Side-chain swaps in a nanobody against a phage head-tail adaptor

The target, a phage head-tail adaptor from Staphylococcaceae (possibly a single domain): MAYHFNSRIEIIKEVEGDDDFLPGGGGTVDKTIAKPWADVRTIKGSEYADLGTTVNEYPIRFIIRYREGIENAHFVKYGKRKYNIKSVTNDNGRNQTLTIFAISKFM

The starting nanobody: EVQLVESGGGLVQTGDSLRLSCAASGSDLYFAIMAWFRQAPGKQRELVARVTYDGDTYYADFAKVRFTISRDTAKQTVYLQMSSLRPEDTAVYYCAVRLSLDKYWGQGTQVTVSS

A model of the two together, with the target as the first chain:
Amino acid sequence: MAYHFNSRIEIIKEVEGDDDFLPGGGGTVDKTIAKPWADVRTIKGSEYADLGTTVNEYPIRFIIRYREGIENAHFVKYGKRKYNIKSVTNDNGRNQTLTIFAISKFM
Amino acid sequence: EVQLVESGGGLVQTGDSLRLSCAASGSDLYFAIMAWFRQAPGKQRELVARVTYDGDTYYADFAKVRFTISRDTAKQTVYLQMSSLRPEDTAVYYCAVRLSLDKYWGQGTQVTVSS
Repeated sequence: MAYHFNSRIEIIKEVEGDDDFLPGGGGTVDKTIAKPWADVRTIKGSEYADLGTTVNEYPIRFIIRYREGIENAHFVKYGKRKYNIKSVTNDNGRNQTLTIFAISKFM
Repeated sequence: EVQLVESGGGLVQTGDSLRLSCAASGSDLYFAIMAWFRQAPGKQRELVARVTYDGDTYYADFAKVRFTISRDTAKQTVYLQMSSLRPEDTAVYYCAVRLSLDKYWGQGTQVTVSS
């Protein structure tokens, strides 16, 4: 399968903030982990129903070259959305590509 | 290289309203937290209000009833609508932006509320 790594994405983790913008330690800030190039695969309406997502969820797949340190607790910023990572799959276990399945709940 | 330009300050009377504006340029700030701070003479700078990219707001107790923060994401602009102004609201008001771990500050705009 041919991949086209032509979209820049930003992978972040949330860290707790306790500073002048976030008084009382009640918020988080985004810390950049990586900005890889990705093949972005939007999920079509028929796949929506099979995935069991709700009306206000936006599922998406990002395929990147293999790297360590990406976890389900992390997020992807892409296309004016912040997606929660739901799974990270080492494609065929060969350390060549990762498939990141993520969902935006912002909508 | 992020630049923040405040406007809308001035001299007003007790009970008046003012709307502060802050235009941000020089970087893509879509995901930033945008905020207003103020510093009165002899006091420390304090948060007035902030708004996240997805519309979540926070207000200091003194601002909760009388002030409203909003943003126009397309214009990268943040506003502070101040109502029922009091002399104790007299301060320099600073626009501020946080993108990831980085913080950026405007030069400030003076708001003076006379009796």

The site combines target strands, carrying Glu10, Val29 to Thr32, Lys77 and Arg81, with loops carrying Lys80 and the stretch from Gly17 to Pro23. Numbering is sequential along each chain, not by an antibody scheme. Every verdict on binding is read from a predicted interface, so structures and outcomes alike are computed, not measured. Each design makes its swaps in the best design so far and is compared with it.

1. What does p.Ile33Phe + p.Lys103Glu do to the starting nanobody? Predicted binding is weaker. Both original residues lie against target Phe21, and Lys103, in CDR3, also forms salt bridges with target Asp19 and Asp20. Glutamate would plausibly repel those acids, but the variant has no reliable docked structure to confirm it.

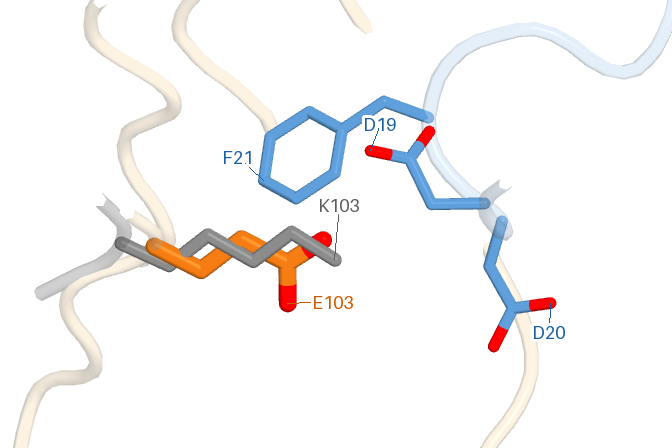
The p.Lys103Glu swap beside target Asp19, Asp20 and Phe21, with the old side chain gray, the new one orange and target residues blue. Here and below, any dashes link polar atoms that lie close in one sampled model; the text follows the consensus of the predictions, so the two can differ.

2. How does p.Tyr30Trp + p.Tyr58Asp + p.Lys103Glu fare? It is expected to hurt, and its placement is uncertain. Tyr30 in CDR1 rests on target Lys80 and hydrogen-bonds to its backbone, while Tyr58 in CDR2 covers target Pro23. Losing that ring or again reversing the charge at 103 could be responsible.

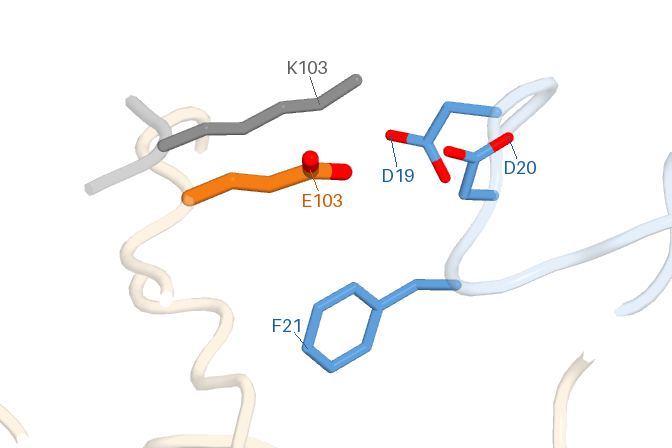
The p.Lys103Glu swap with target Asp19, Asp20 and Phe21.

3. What comes of p.Ile33Leu + p.Ala96Thr + p.Ser100Thr? The model predicts weaker binding. Binder Ile33 and Ala96 flank target Phe21, and Ser100 hydrogen-bonds to the backbone of target Asp30. Altered branching may crowd these spots, though no dependable complex emerges to show it.

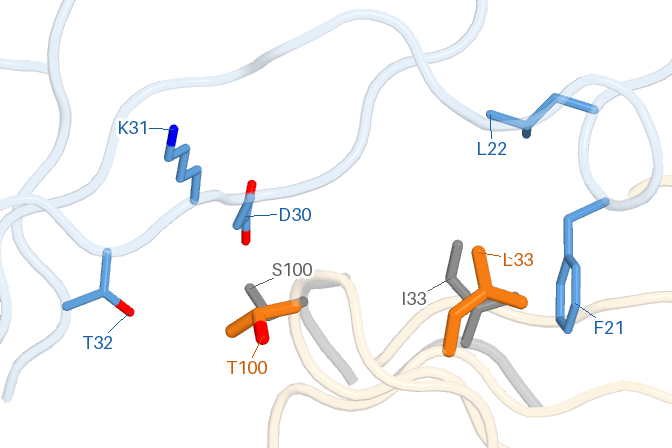
The p.Ser100Thr and p.Ile33Leu swaps near target Phe21, Leu22 and Asp30 to Thr32.

4. What about p.Asp28Glu + p.Ala96Asn + p.Leu101Glu? These swaps are expected to hurt, leaving the docking unresolved. Binder Asp28 has no lasting target contact, and Leu101 only grazes target Val29 and Asp30. A larger, polar residue at 96 may suit target Phe21 poorly, and Glu101 may repel target Asp30.

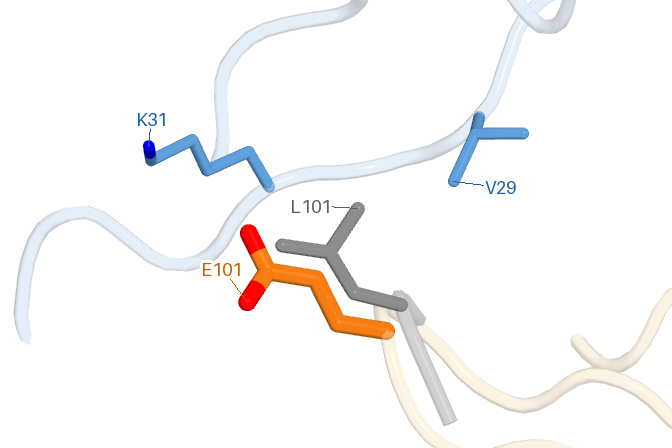
The p.Leu101Glu swap near target Val29 and Lys31.

5. How does p.Ser100Phe + p.Lys103Arg compare? Binding is predicted to weaken, with no trustworthy arrangement of the chains. Phenylalanine lacks the hydroxyl serine can offer target Asp30, while arginine keeps the charge facing target Asp19 and Asp20 but changes its shape. Either could matter.

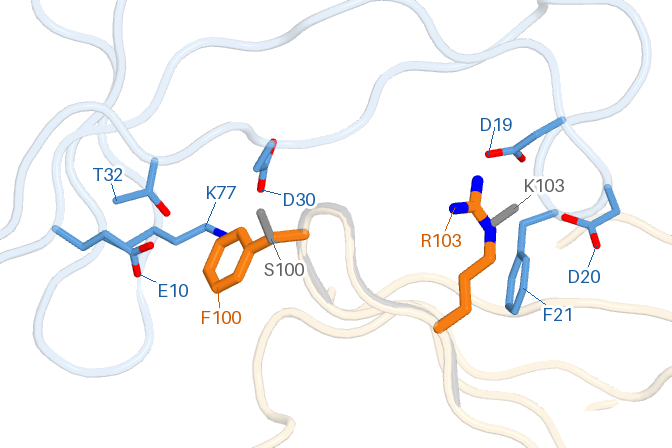
The p.Lys103Arg and p.Ser100Phe swaps, laid onto the earlier pose, near target Asp19 to Phe21, Glu10 and Asp30.

6. What follows from p.Tyr58Phe + p.Ser100Asn? Predicted binding is stronger, and both swaps carry forward. Phe58 still covers target Pro23. Asn100 trades serine's backbone bond for hydrogen bonds to target Glu10, Thr32 and Lys77 and rests on target Asp30, while binder Leu101 settles against target Lys31. An amide both donates and accepts hydrogen bonds, which plausibly suits this patch, though neither swap is tested alone.

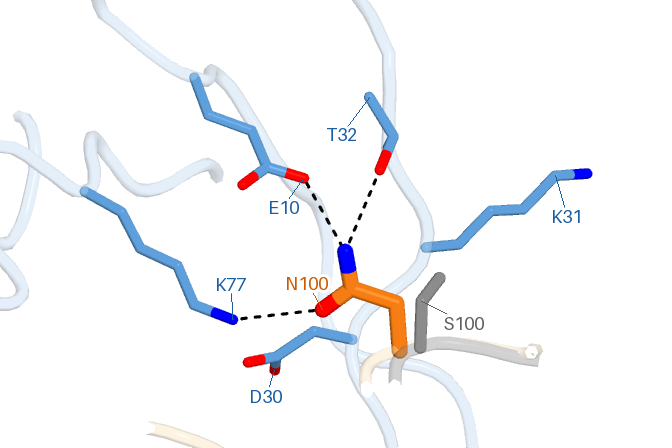
The p.Ser100Asn swap among target Glu10, Asp30, Lys31, Thr32 and Lys77.

7. What does p.Phe58Val + p.Arg98Phe bring? It is expected to hurt. Arg98 in CDR3 pairs with target Asp19 and lies on target Phe21 and Val29. In the variant the nanobody shifts: Phe98 meets target Pro23, Val58 moves to target Gly24, and binder Ile33 and Ala35 lose target Phe21. New contacts from binder Phe37 and Arg50 to target Pro23 apparently do not compensate.

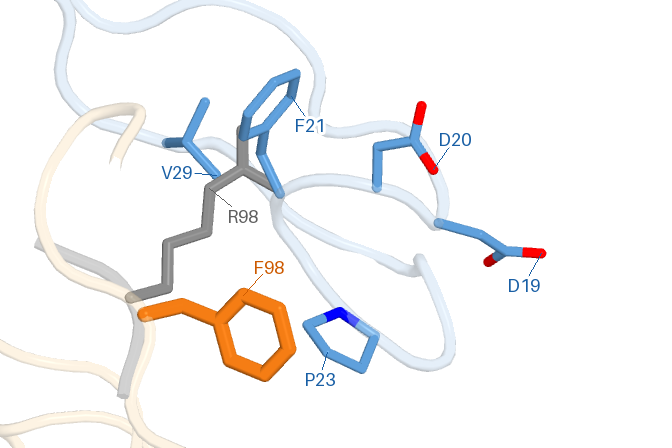
The p.Arg98Phe swap with target Asp19, Asp20, Phe21, Pro23 and Val29.

8. And p.Arg98Tyr alone? This swap is expected to help, and it is kept. The salt bridge to target Asp19 goes, but the ring retains target Phe21 and Val29, lies against target Asp18 and hydrogen-bonds to its backbone. Binder Lys103 gains a salt bridge to that same aspartate. Binder Asn100 gives up target Glu10 and Asp30 while gaining the Thr32 backbone, and binder Ile33 leaves target Phe21. A ring with a polar tip seems to fit this partly greasy, partly polar spot.

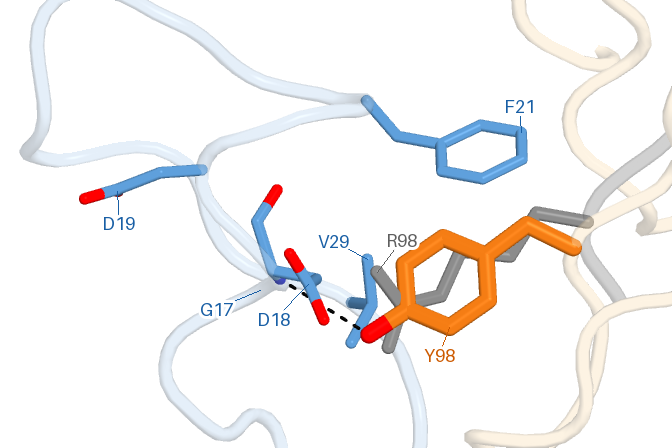
The p.Arg98Tyr swap with target Gly17, Asp18, Asp19, Phe21 and Val29.

9. Where does p.Tyr30Phe + p.Phe58Trp + p.Asn100Tyr lead? To stronger predicted binding, making this the best design so far. Phe30 stays on target Lys80 and Trp58 on target Pro23. Where Asn100 bonded to target Thr32, Tyr100 hydrogen-bonds to target Glu10 and Lys77 and leans on target Glu10 and Asp30. Binder Leu47 also reaches target Phe21. Tyrosine's length may help, but the credit cannot be divided.

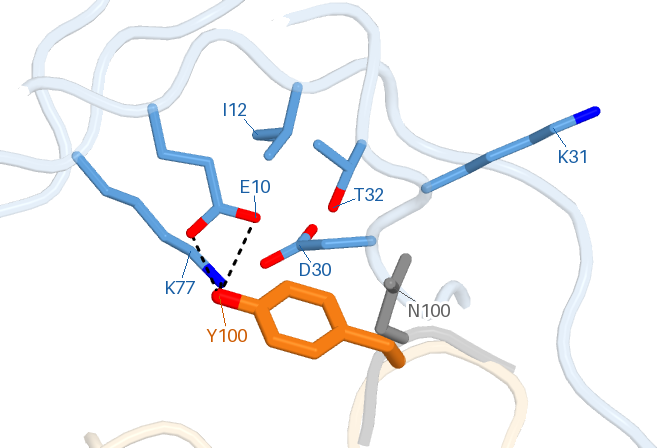
The p.Asn100Tyr swap near target Glu10, Ile12, Asp30 to Thr32 and Lys77.

10. What is the effect of p.Asp56Ser + p.Trp58Phe + p.Tyr100His? Predicted binding is much weaker. Position 56 in CDR2 has no regular target contact either way, and Phe58 keeps target Pro23. His100 loses tyrosine's hydrogen bonds and merely brushes target Glu10, Asp30 and Thr32. Binder Ile33 leaves target Leu22 and binder Leu47 leaves target Phe21, although binder Arg50 gains a bond to the Phe21 backbone.

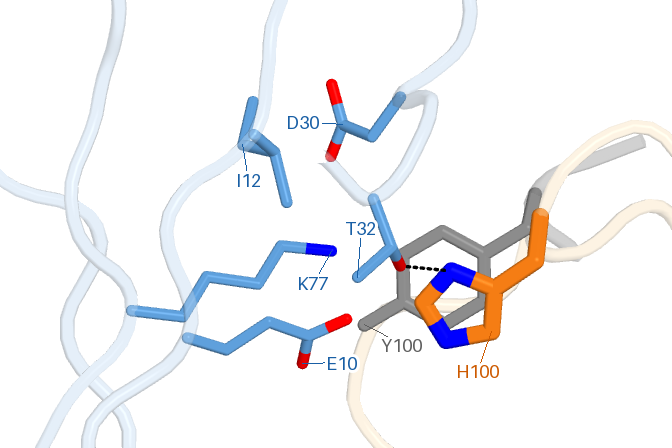
The p.Tyr100His swap near target Glu10, Ile12, Asp30, Thr32 and Lys77.

11. How does p.Phe31Met + p.Arg50Pro + p.Tyr98Phe turn out? It is expected to hurt badly, and no credible complex forms. The swaps remove a ring lying on target Lys77, Lys80 and Arg81, a long CDR2 side chain on target Leu22, and the hydroxyl available to the target Asp18 backbone. Proline may also distort the nanobody's own backbone.

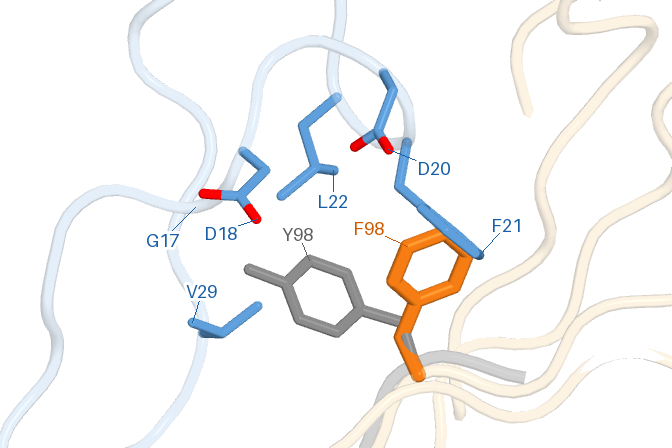
The p.Tyr98Phe swap, laid onto the earlier pose, near target Gly17, Asp18, Phe21 and Val29.

12. What happens with p.Asp56Ser + p.Tyr100His? Predicted binding weakens. Ser56 makes no steady contact, and His100 again only skims the patch around target Glu10 and Lys77 where tyrosine made hydrogen bonds. The loss is smaller than in design 10, suggesting that Trp58 serves better than Phe58 in this background.

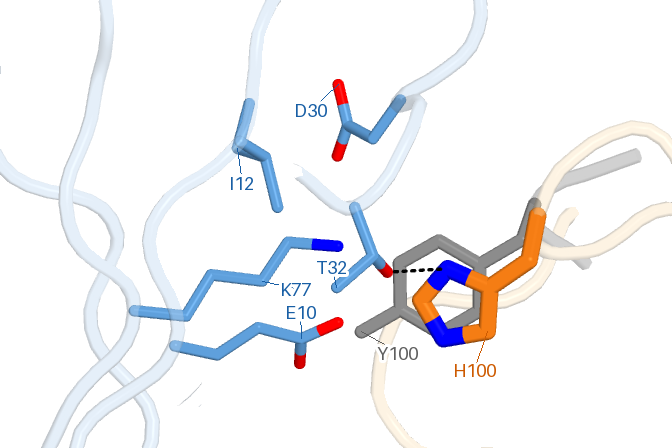
The p.Tyr100His swap beside target Glu10, Ile12, Asp30, Thr32 and Lys77.

13. What does p.Arg50Met do by itself? Predicted binding is far weaker, and the nanobody finds no clear position. Arg50 rests on target Leu22, a contact methionine might seem able to keep. Packing alone does not explain the loss; arginine's charge or hydrogen bonding may matter.

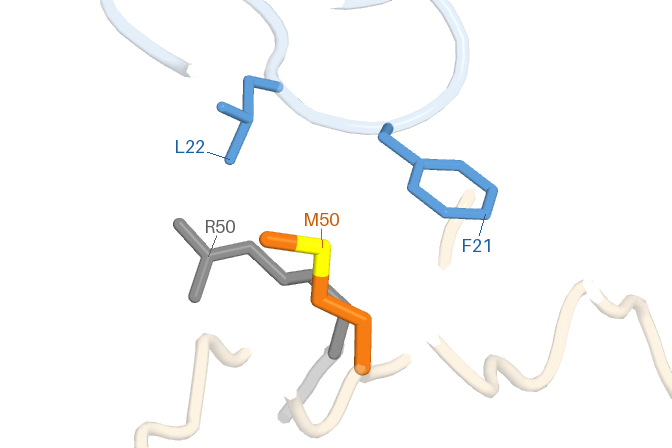
The p.Arg50Met swap beside target Phe21 and Leu22.

14. How about p.Arg50Phe + p.Ala96Thr + p.Tyr98Gly? This is expected to hurt greatly, with the docking left in doubt. Glycine removes the ring spanning target Asp18, Phe21 and Val29, threonine adds bulk beside target Phe21, and the arginine on target Leu22 is gone again. Any of these could contribute.

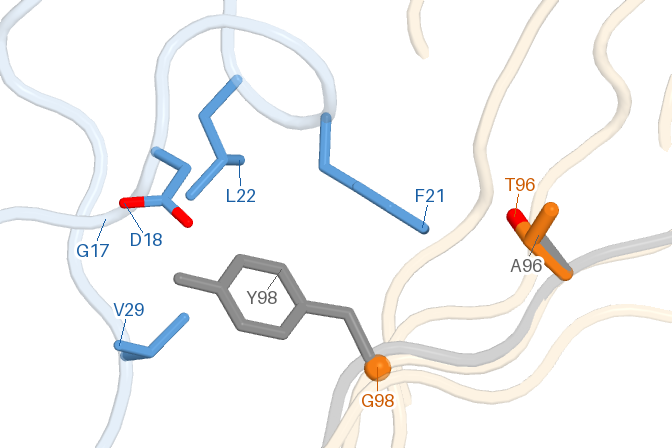
The p.Tyr98Gly and p.Ala96Thr swaps, laid onto the earlier pose, near target Asp18, Phe21, Leu22 and Val29.

15. What results from p.Trp58Phe + p.Leu99Asp + p.Tyr100His? Predicted binding is stronger, and all three swaps are kept. Phe58 holds target Pro23, though binder Leu47 loses target Phe21. His100 gives up tyrosine's bond to target Lys77 but hydrogen-bonds to target Glu10 and Thr32 and rests on target Asp30. This differs from design 10 only in having Asp56 and Asp99. Neither steadily touches the target, so their effect is probably indirect, perhaps through loop shape or charge.

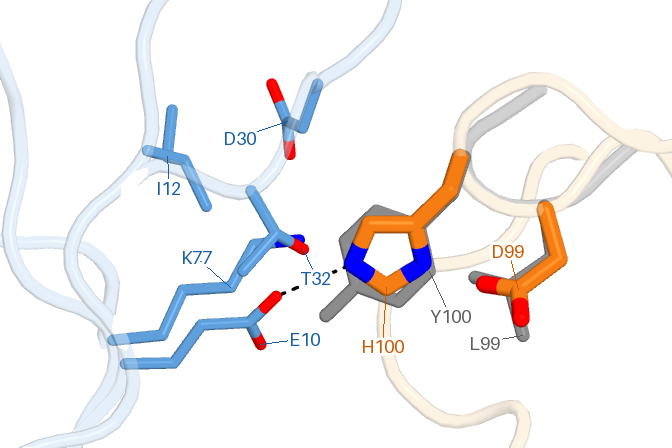
The p.Tyr100His and p.Leu99Asp swaps near target Glu10, Ile12, Asp30, Thr32 and Lys77.

16. What does p.Ile33Val + p.Arg50Leu + p.Phe58Ser yield? Much weaker binding is predicted, with no convincing fit. Binder Ile33 and Arg50 lie on target Leu22, and Phe58 on target Pro23. All three side chains shrink, plausibly loosening the hold on this loop.

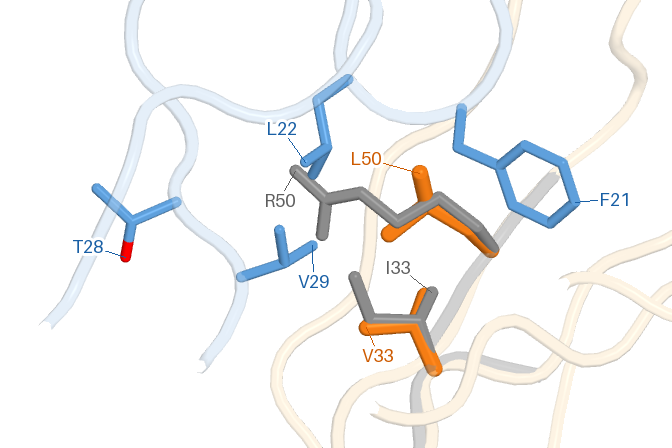
The p.Ile33Val and p.Arg50Leu swaps, laid onto the earlier pose, near target Phe21, Leu22, Thr28 and Val29.

The best overall is design 15, with a confidently modelled interface and far stronger predicted binding than the start. It carries p.Tyr30Phe + p.Tyr58Phe + p.Arg98Tyr + p.Leu99Asp + p.Ser100His.

Its sequence: EVQLVESGGGLVQTGDSLRLSCAASGSDLFFAIMAWFRQAPGKQRELVARVTYDGDTFYADFAKVRFTISRDTAKQTVYLQMSSLRPEDTAVYYCAVYDHLDKYWGQGTQVTVSS

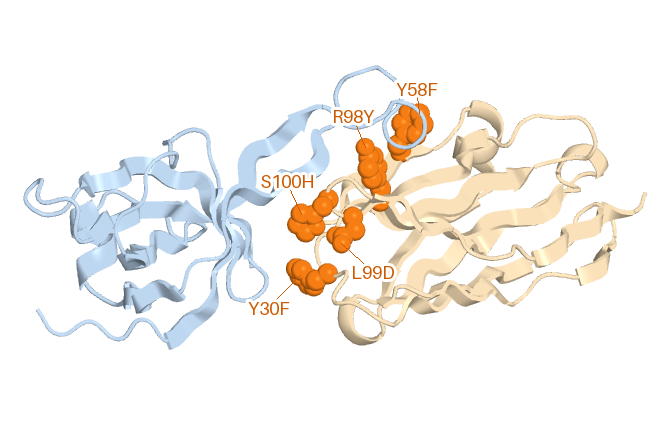
The whole final complex, target pale blue and binder pale orange, with side chains that differ from the start as orange spheres.

The predictions favor a binder that encloses target Phe21, using small Ala35 and Ala96, aromatic Phe37, Tyr98 and Trp105, and Lys103. Tyr98 also bonds to the target Asp18 backbone, while Lys103 pairs with target Asp18 and Asp20. They favor Ile33 and Arg50 on target Leu22, a ring at 58 on target Pro23, and rings at 30 and 31 against the basic patch around target Lys80. Position 100 does best with a hydrogen-bonding side chain that reaches target Glu10, with histidine favored only when Asp56 and Asp99 are both present.

The clearest thing to avoid is replacing Arg50, since every design that does so is predicted to bind far more weakly. An acid at 103, a larger residue at 96, a non-aromatic residue at 58, and phenylalanine or glycine at 98 are also disfavored, though each is seen only alongside other swaps.